Scientist: The target is Ribonuclease H: MKLILHTDGAARGNPGPAGIGIVIQDEAGTTLAELGEYIGETTNNVAEYRALLRALQEARRLGADSVGIRADSELLVRQVNGQYRVRHPNLVPLHAAVMAELKDFTSFSIAHVPRKENARADALANWALDQTKLAPGKLS

The starting nanobody, numbered sequentially, is: QVQLQESGGGLVQAGGSLRLSCAASGSISSIRARTWYRQAPGKQREWVATMYGMGEKEYASSVEGRFTLSRDNAKNTVYLQMNSLKPEDTAVYYCNLDDPLGDYWGQGTQVTVSS

Structure prediction before any mutation:
Amino acid sequence: MKLILHTDGAARGNPGPAGIGIVIQDEAGTTLAELGEYIGETTNNVAEYRALLRALQEARRLGADSVGIRADSELLVRQVNGQYRVRHPNLVPLHAAVMAELKDFTSFSIAHVPRKENARADALANWALDQTKLAPGKLS
Amino acid sequence: QVQLQESGGGLVQAGGSLRLSCAASGSISSIRARTWYRQAPGKQREWVATMYGMGEKEYASSVEGRFTLSRDNAKNTVYLQMNSLKPEDTAVYYCNLDDPLGDYWGQGTQVTVSS
Repeated sequence: MKLILHTDGAARGNPGPAGIGIVIQDEAGTTLAELGEYIGETTNNVAEYRALLRALQEARRLGADSVGIRADSELLVRQVNGQYRVRHPNLVPLHAAVMAELKDFTSFSIAHVPRKENARADALANWALDQTKLAPGKLS
Repeated sequence: QVQLQESGGGLVQAGGSLRLSCAASGSISSIRARTWYRQAPGKQREWVATMYGMGEKEYASSVEGRFTLSRDNAKNTVYLQMNSLKPEDTAVYYCNLDDPLGDYWGQGTQVTVSS
């Protein structure tokens, strides 16, 4: 079974309170899972990686053999595709964890999508942040 | 073959600013990333900031909000604007250029921040 994973990480401040949003669909476009989660204080790029890692774990729980990943972070997409080296010390272990998860799938693809095409994942990430009693103005 | 020349280092009081430059010359094909590292005496070399080929930028948490990358493509130069400098920023700053044909380093420029 191939699943399509839409992921988004958001931080209010860089670093600041952060959330992740995940939408998992089958190839027919049926939504199988939606997840929003507060992940503590961190940076935007760490949040993007944690969203992907969490989505891969959920895809495995749902029994996926293959995944198609959609993210609005060019940096994440190019680092996972091997086009960019990972240099930030906080991203190195997350990239390694993502690559380890991807190794257990029969195949994967990853592509950048514009934020407008990732709106539901973005909404879930922001919903998770809103549930923390941290108003946007208090997070900076 | 690519050569890198850093410049703009010096002595500055805490709270001051410096702009480092890294000018690249030679046979540049496709720049994947240009990176600043720094090394203080007795410490390991530390990643500071990277500008990727598509213009994406990353900063170490210790410099986020104070340091800014920019570039001048006509001069093959990347800049590091360093504001609100602290004594902890004292180090030799090295420029690195990551290109499919090679991994190139400058000789470094000293930045000293006095209290």

Colleague: All structures and binding effects here are computed, not measured, and may be mistaken.

Scientist: In the binder, framework-adjacent CDR1 residue Arg34 has no steady target contact, while CDR3 Asp98 forms salt bridges with target Arg85 and Arg87. What happens to predicted binding with p.Arg34Met+p.Asp98Glu?

Colleague: It likely goes up, making this variant the parent. Glu98 keeps both bridges and adds packing against Arg85, while Met34 makes no steady contact. Hydrogen bonds to target Gln79 and Asn45 disappear. Glutamate's reach may help, but neither substitution is isolated.

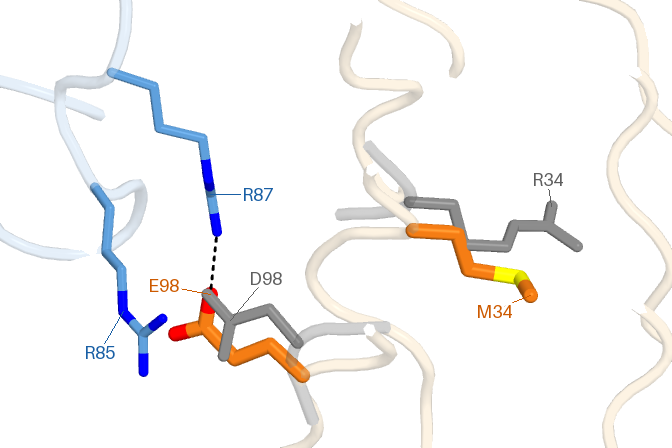
The p.Arg34Met+p.Asp98Glu variant near target Arg85 and Arg87, with old side chains gray, new ones orange and target residues blue. In every panel, a dashed line is a polar contact in that particular model; the discussion ignores those that don't recur across predictions.

Scientist: Binder Thr35 hydrogen-bonds to target Arg87, CDR2 Thr50 rests against it, and Asp103 pairs with target Arg85. What is the net effect of p.Thr35Asp+p.Thr50Ser+p.Asp103Glu?

Colleague: A predicted gain, and all three carry forward. Asp35 bridges both arginines, Ser50 hydrogen-bonds to Arg87, and Glu103 retains the Arg85 pairing. Binder Tyr37 also gains a hydrogen bond to Arg85. Extra negative charge plausibly suits this basic loop.

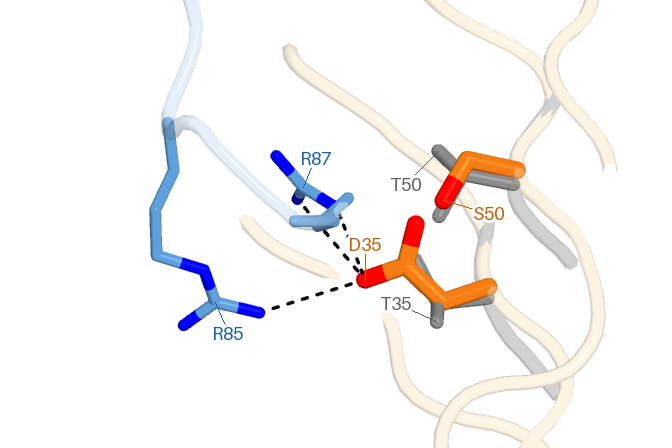
Substitutions p.Thr35Asp and p.Thr50Ser beside target Arg85 and Arg87.

Scientist: Binder Ser50 now hydrogen-bonds to target Arg87. Claim: p.Ser50Thr improves predicted binding. Agree or disagree?

Colleague: Disagree; it comes out about equal, so the parent stays. Threonine keeps the bond and adds packing. Either small hydroxyl seems adequate, suggesting the previous gain came mainly from position 35, 103 or both.

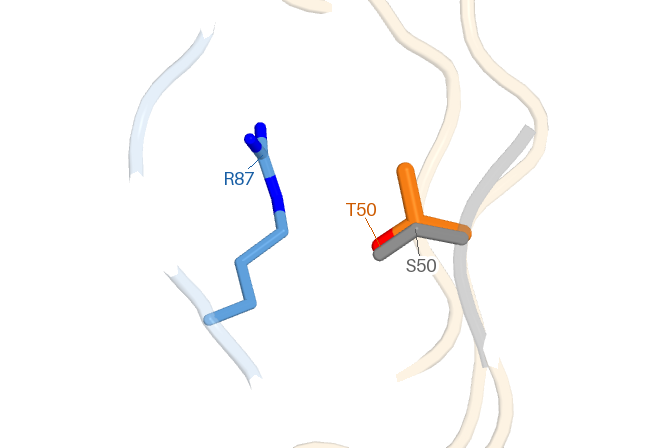
Substitution p.Ser50Thr beside target Arg87.

Scientist: Binder Tyr52, in CDR2, lies against target Leu75, Tyr84 and Arg87. Binder Arg32 grazes target Gly82 to Tyr84, and binder Tyr59 brushes target His88. Does p.Arg32Lys+p.Tyr52Lys+p.Tyr59Ile tend to improve or spoil binding?

Colleague: It is predicted to spoil it badly, with no reliable docking. Trading the ring for a positive charge beside Arg87 is a plausible cause, though the other substitutions may contribute.

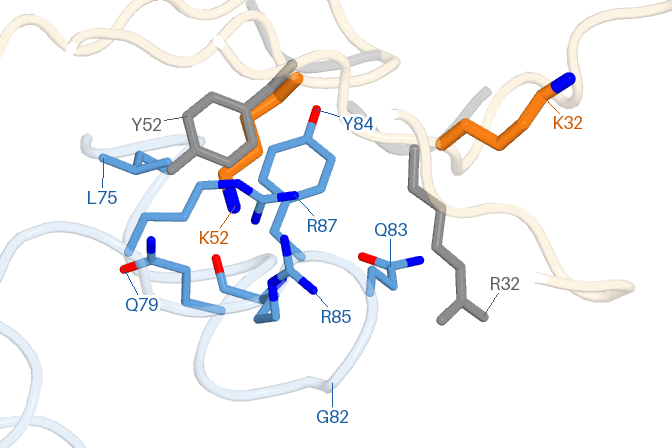
Substitutions p.Tyr52Lys and p.Arg32Lys, overlaid on the parent's pose, near target Leu75, Gln83, Tyr84 and Arg87.

Scientist: Binder Met54 packs against target Arg78, with a backbone hydrogen bond to target Tyr84, and binder Glu103 pairs with target Arg85. Would p.Met54Asn+p.Glu103Asp be preferred over the parent?

Colleague: No, the parent is expected to bind better. Asp103 keeps its bridge, but Asn54 trades methionine's contacts for packing and a hydrogen bond with target Glu74. Binder Glu56 also loses its hydrogen bond to Tyr84. Losing methionine's long nonpolar chain may be the cost.

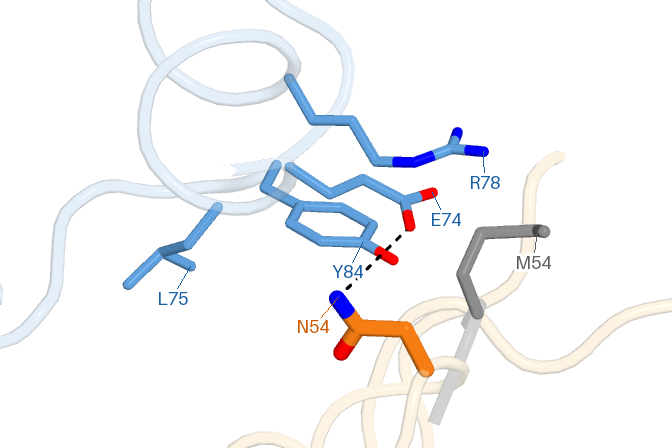
Substitution p.Met54Asn among target Glu74, Leu75, Arg78 and Tyr84.

Scientist: Binder Tyr52 contacts target Leu75, Tyr84 and Arg87. Is p.Tyr52Thr alone a stronger binder in the models?

Colleague: No, far weaker, and no convincing complex forms. Threonine keeps a hydroxyl but probably cannot fill the ring's space.

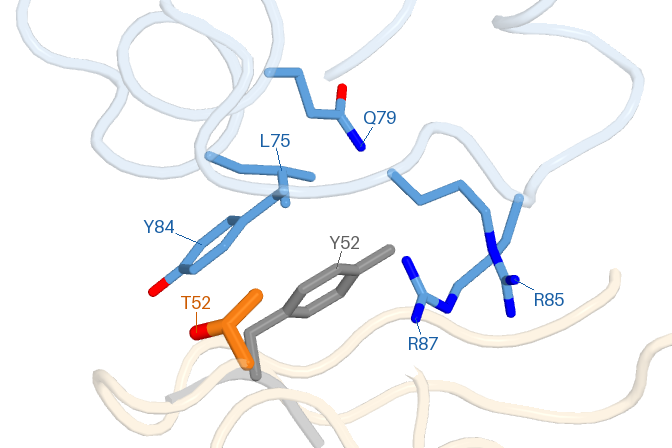
Substitution p.Tyr52Thr, overlaid on the parent's pose, near target Leu75, Tyr84 and Arg87.

Scientist: Binder Glu56 hydrogen-bonds to target Tyr84 and sits against the like-charged target Glu74. Binder Tyr59 skims target His88, and binder Glu98 bridges target Arg85 and Arg87. What happens with p.Glu56Asp+p.Tyr59Phe+p.Glu98Arg?

Colleague: Binding likely drops sharply, and the placement becomes uncertain. Arg98 would face two arginines, turning attraction into repulsion. That is the leading suspect, although it isn't isolated.

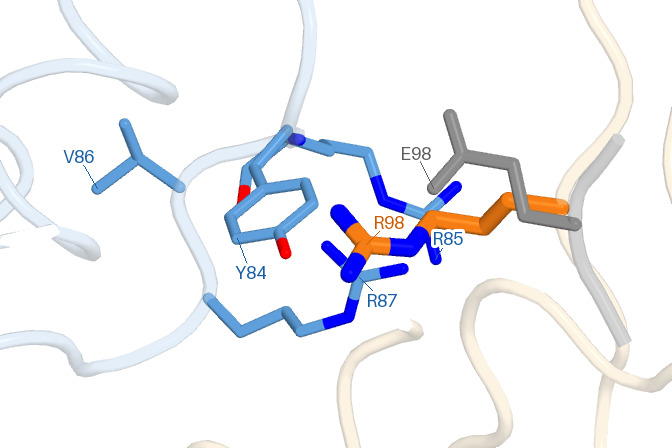
Substitution p.Glu98Arg, overlaid on the parent's pose, near target Arg85 and Arg87.

Scientist: Binder Asp35 pairs with both those target arginines, Tyr52 sits against target Leu75, Tyr84 and Arg87, and Gly53 scarcely reaches Tyr84. What is the net effect of p.Asp35Glu+p.Tyr52Arg+p.Gly53Met?

Colleague: A large predicted loss, without a dependable pose. Arg52 would replace aromatic packing with a positive charge near Arg87, and the longer neighbours might add crowding.

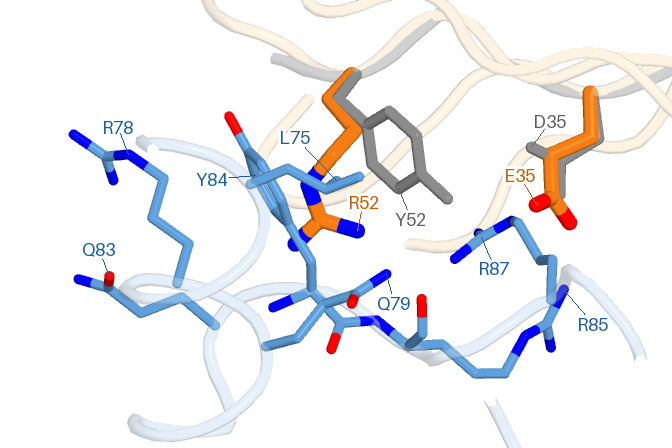
Substitutions p.Tyr52Arg and p.Asp35Glu, overlaid on the parent's pose, near target Leu75, Tyr84, Arg85 and Arg87.

Scientist: Take binder Tyr52 again, against target Leu75, Tyr84 and Arg87. Claim: p.Tyr52Trp improves predicted binding. Agree or disagree?

Colleague: Disagree; it is modelled as much worse, with no settled binding position. Being aromatic is apparently not enough, and tryptophan may be too wide for a site that fits tyrosine.

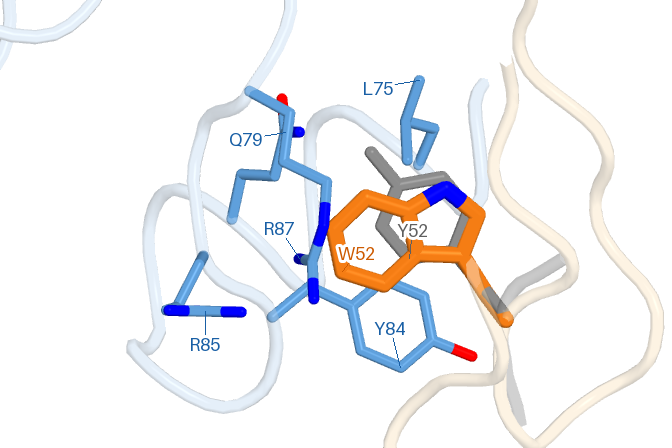
Substitution p.Tyr52Trp near target Leu75, Tyr84 and Arg87.

Scientist: Binder Glu58, in CDR2, leans on target His88. Does p.Glu58Asp tend to improve or spoil binding?

Colleague: The prediction is that it spoils it. Asp58 still touches His88 and gains a hydrogen bond to target Asn45, but the binder's Asp35 bridge to Arg85 and Ser50 bond to Arg87 vanish. The shorter chain may shift the binder off its arginine contacts.

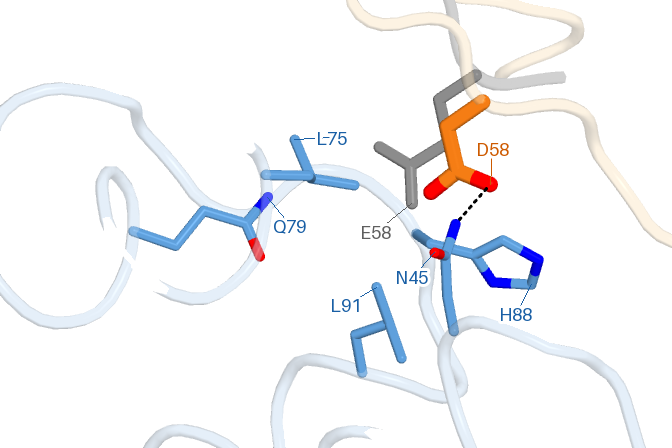
Substitution p.Glu58Asp near target Asn45, Leu75 and His88.

Scientist: Binder Gly53 only grazes target Tyr84. Would p.Gly53Glu be preferred over the parent?

Colleague: Yes, it is predicted to bind better and becomes the parent. Glu53 forms a salt bridge with Arg78 on the target's helix and packs against Tyr84. Binder Glu58 moves from His88 to Leu75, and Tyr37 loses its bond to Arg85. Reaching another arginine from a position that had no side chain probably explains the gain.

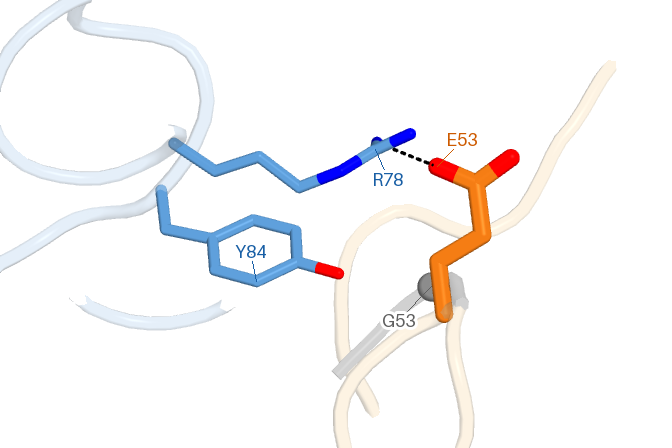
Substitution p.Gly53Glu beside target Arg78 and Tyr84.

Scientist: In this parent, binder Arg32 rests on target Gln83, Asp35 pairs with target Arg87, and Tyr52 keeps its packing. Is p.Arg32Phe+p.Asp35Trp+p.Tyr52Met a stronger binder in the models?

Colleague: No, much weaker, with no trustworthy arrangement. It removes both an acid and the tyrosine ring beside Arg87, and either loss could be enough.

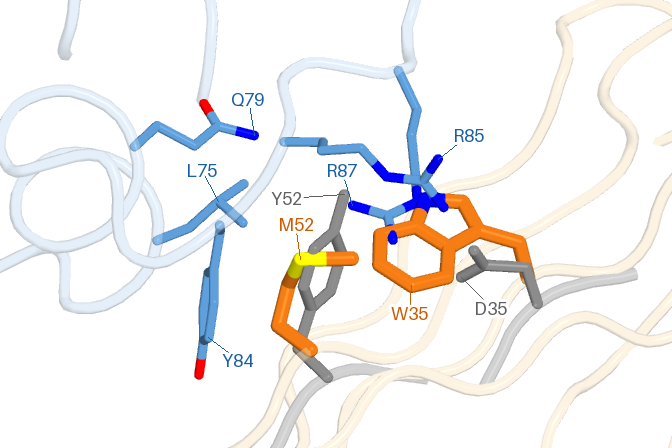
Substitutions p.Tyr52Met and p.Asp35Trp, overlaid on the parent's pose, near target Leu75, Tyr84 and Arg87.

Scientist: Binder Arg32 touches target Gln83, and Asn96 has no lasting contact. Binder Glu56 lies against target Glu74, Leu75 and Tyr84, hydrogen-bonding to the last. What happens with p.Arg32Thr+p.Glu56Lys+p.Asn96Lys?

Colleague: Binding likely falls steeply, and no clear docking emerges. Lys56 might seem a good partner for Glu74, but it cannot accept a hydrogen bond from Tyr84. The added positive charge may also suit this arginine-rich surface poorly.

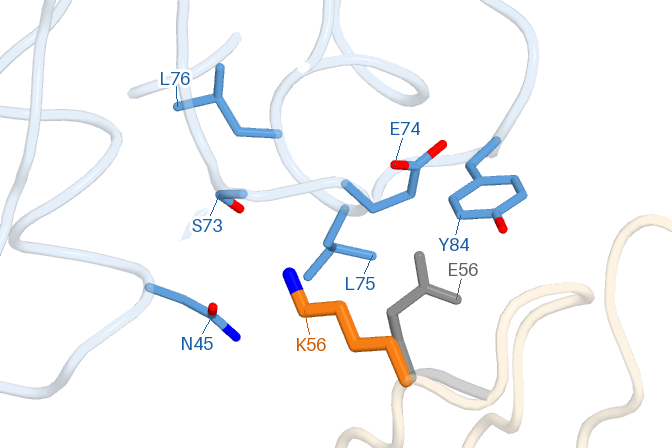
Substitution p.Glu56Lys, overlaid on the parent's pose, near target Glu74, Leu75 and Tyr84.

Scientist: Binder Ser50 bonds to target Arg87, Glu53 pairs with target Arg78, and Glu98 bridges target Arg85 and Arg87. What is the net effect of p.Ser50Tyr+p.Glu53Trp+p.Glu98Asp?

Colleague: A heavy predicted loss, leaving the pose unresolved. The starting design docks with Asp98, so suspicion falls more on the bulky rings: Tyr50 could crowd Arg87, and Trp53 cannot form the Arg78 bridge.

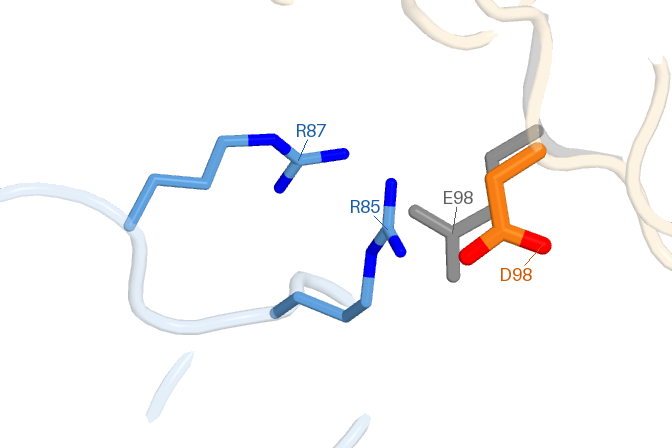
Substitution p.Glu98Asp, overlaid on the parent's pose, near target Arg85 and Arg87.

Scientist: Binder Arg32 contacts target Gln83, and Asp35 pairs with target Arg87. Claim: p.Arg32Tyr+p.Asp35Gln improves predicted binding. Agree or disagree?

Colleague: Disagree; it is expected to bind far worse. Tyr32 still touches Gln83, but Gln35 offers Arg87 a hydrogen bond in place of the salt bridge. Binder Ser50 and Tyr52 lose contact with Arg87, and Met54 loses its backbone bond to Tyr84. The charge at 35 may hold this network together, though Tyr32 could share the blame.

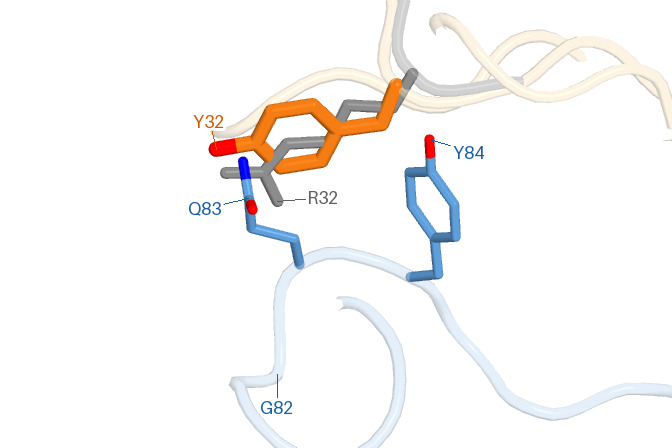
Substitution p.Arg32Tyr near target Gly82, Gln83 and Tyr84.

Scientist: Binder Glu53 pairs with target Arg78, and Glu98 with target Arg85 and Arg87. Does p.Glu53Tyr+p.Glu98Gln tend to improve or spoil binding?

Colleague: It is predicted to spoil it severely, with no credible complex. Glutamine keeps glutamate's shape without its charge, and tyrosine is neutral too, so lost salt bridges are the likely reason.

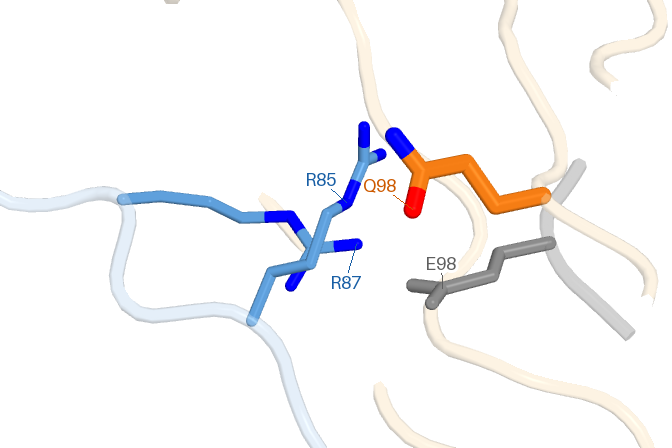
Substitution p.Glu98Gln, overlaid on the parent's pose, near target Arg85 and Arg87.

Scientist: Which design comes out best overall?

Colleague: The p.Gly53Glu variant, which also carries Met34, Asp35, Ser50, Glu98 and Glu103. It is predicted to bind far better than the start, with moderate confidence in its interface: QVQLQESGGGLVQAGGSLRLSCAASGSISSIRAMDWYRQAPGKQREWVASMYEMGEKEYASSVEGRFTLSRDNAKNTVYLQMNSLKPEDTAVYYCNLEDPLGEYWGQGTQVTVSS

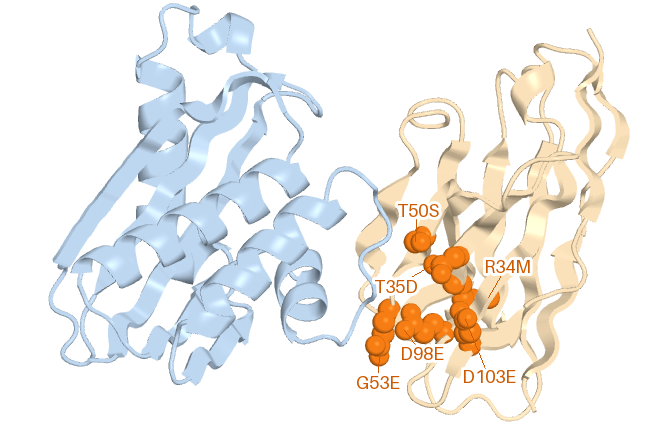
The whole final complex, with the target pale blue, the binder pale orange and side chains differing from the start as orange spheres.

Scientist: What does this target want from a binder?

Colleague: The predictions favor acids facing its arginines: Asp35 for Arg87, Glu98 for Arg85 and Arg87, Glu103 for Arg85, and Glu53 for Arg78. They favor tyrosine at binder position 52, against target Leu75, Tyr84 and Arg87, and serine or threonine at 50. Around these, the binder's Met54 and Glu56 engage target Tyr84, Glu58 is preferred to aspartate, and framework Trp47, never varied, covers target Arg87 to Pro89.

They argue against replacing Tyr52 or shortening Glu58. On evidence from combined substitutions only, they also disfavor neutralizing or reversing the acids and putting bulky rings at 35, 50 or 53.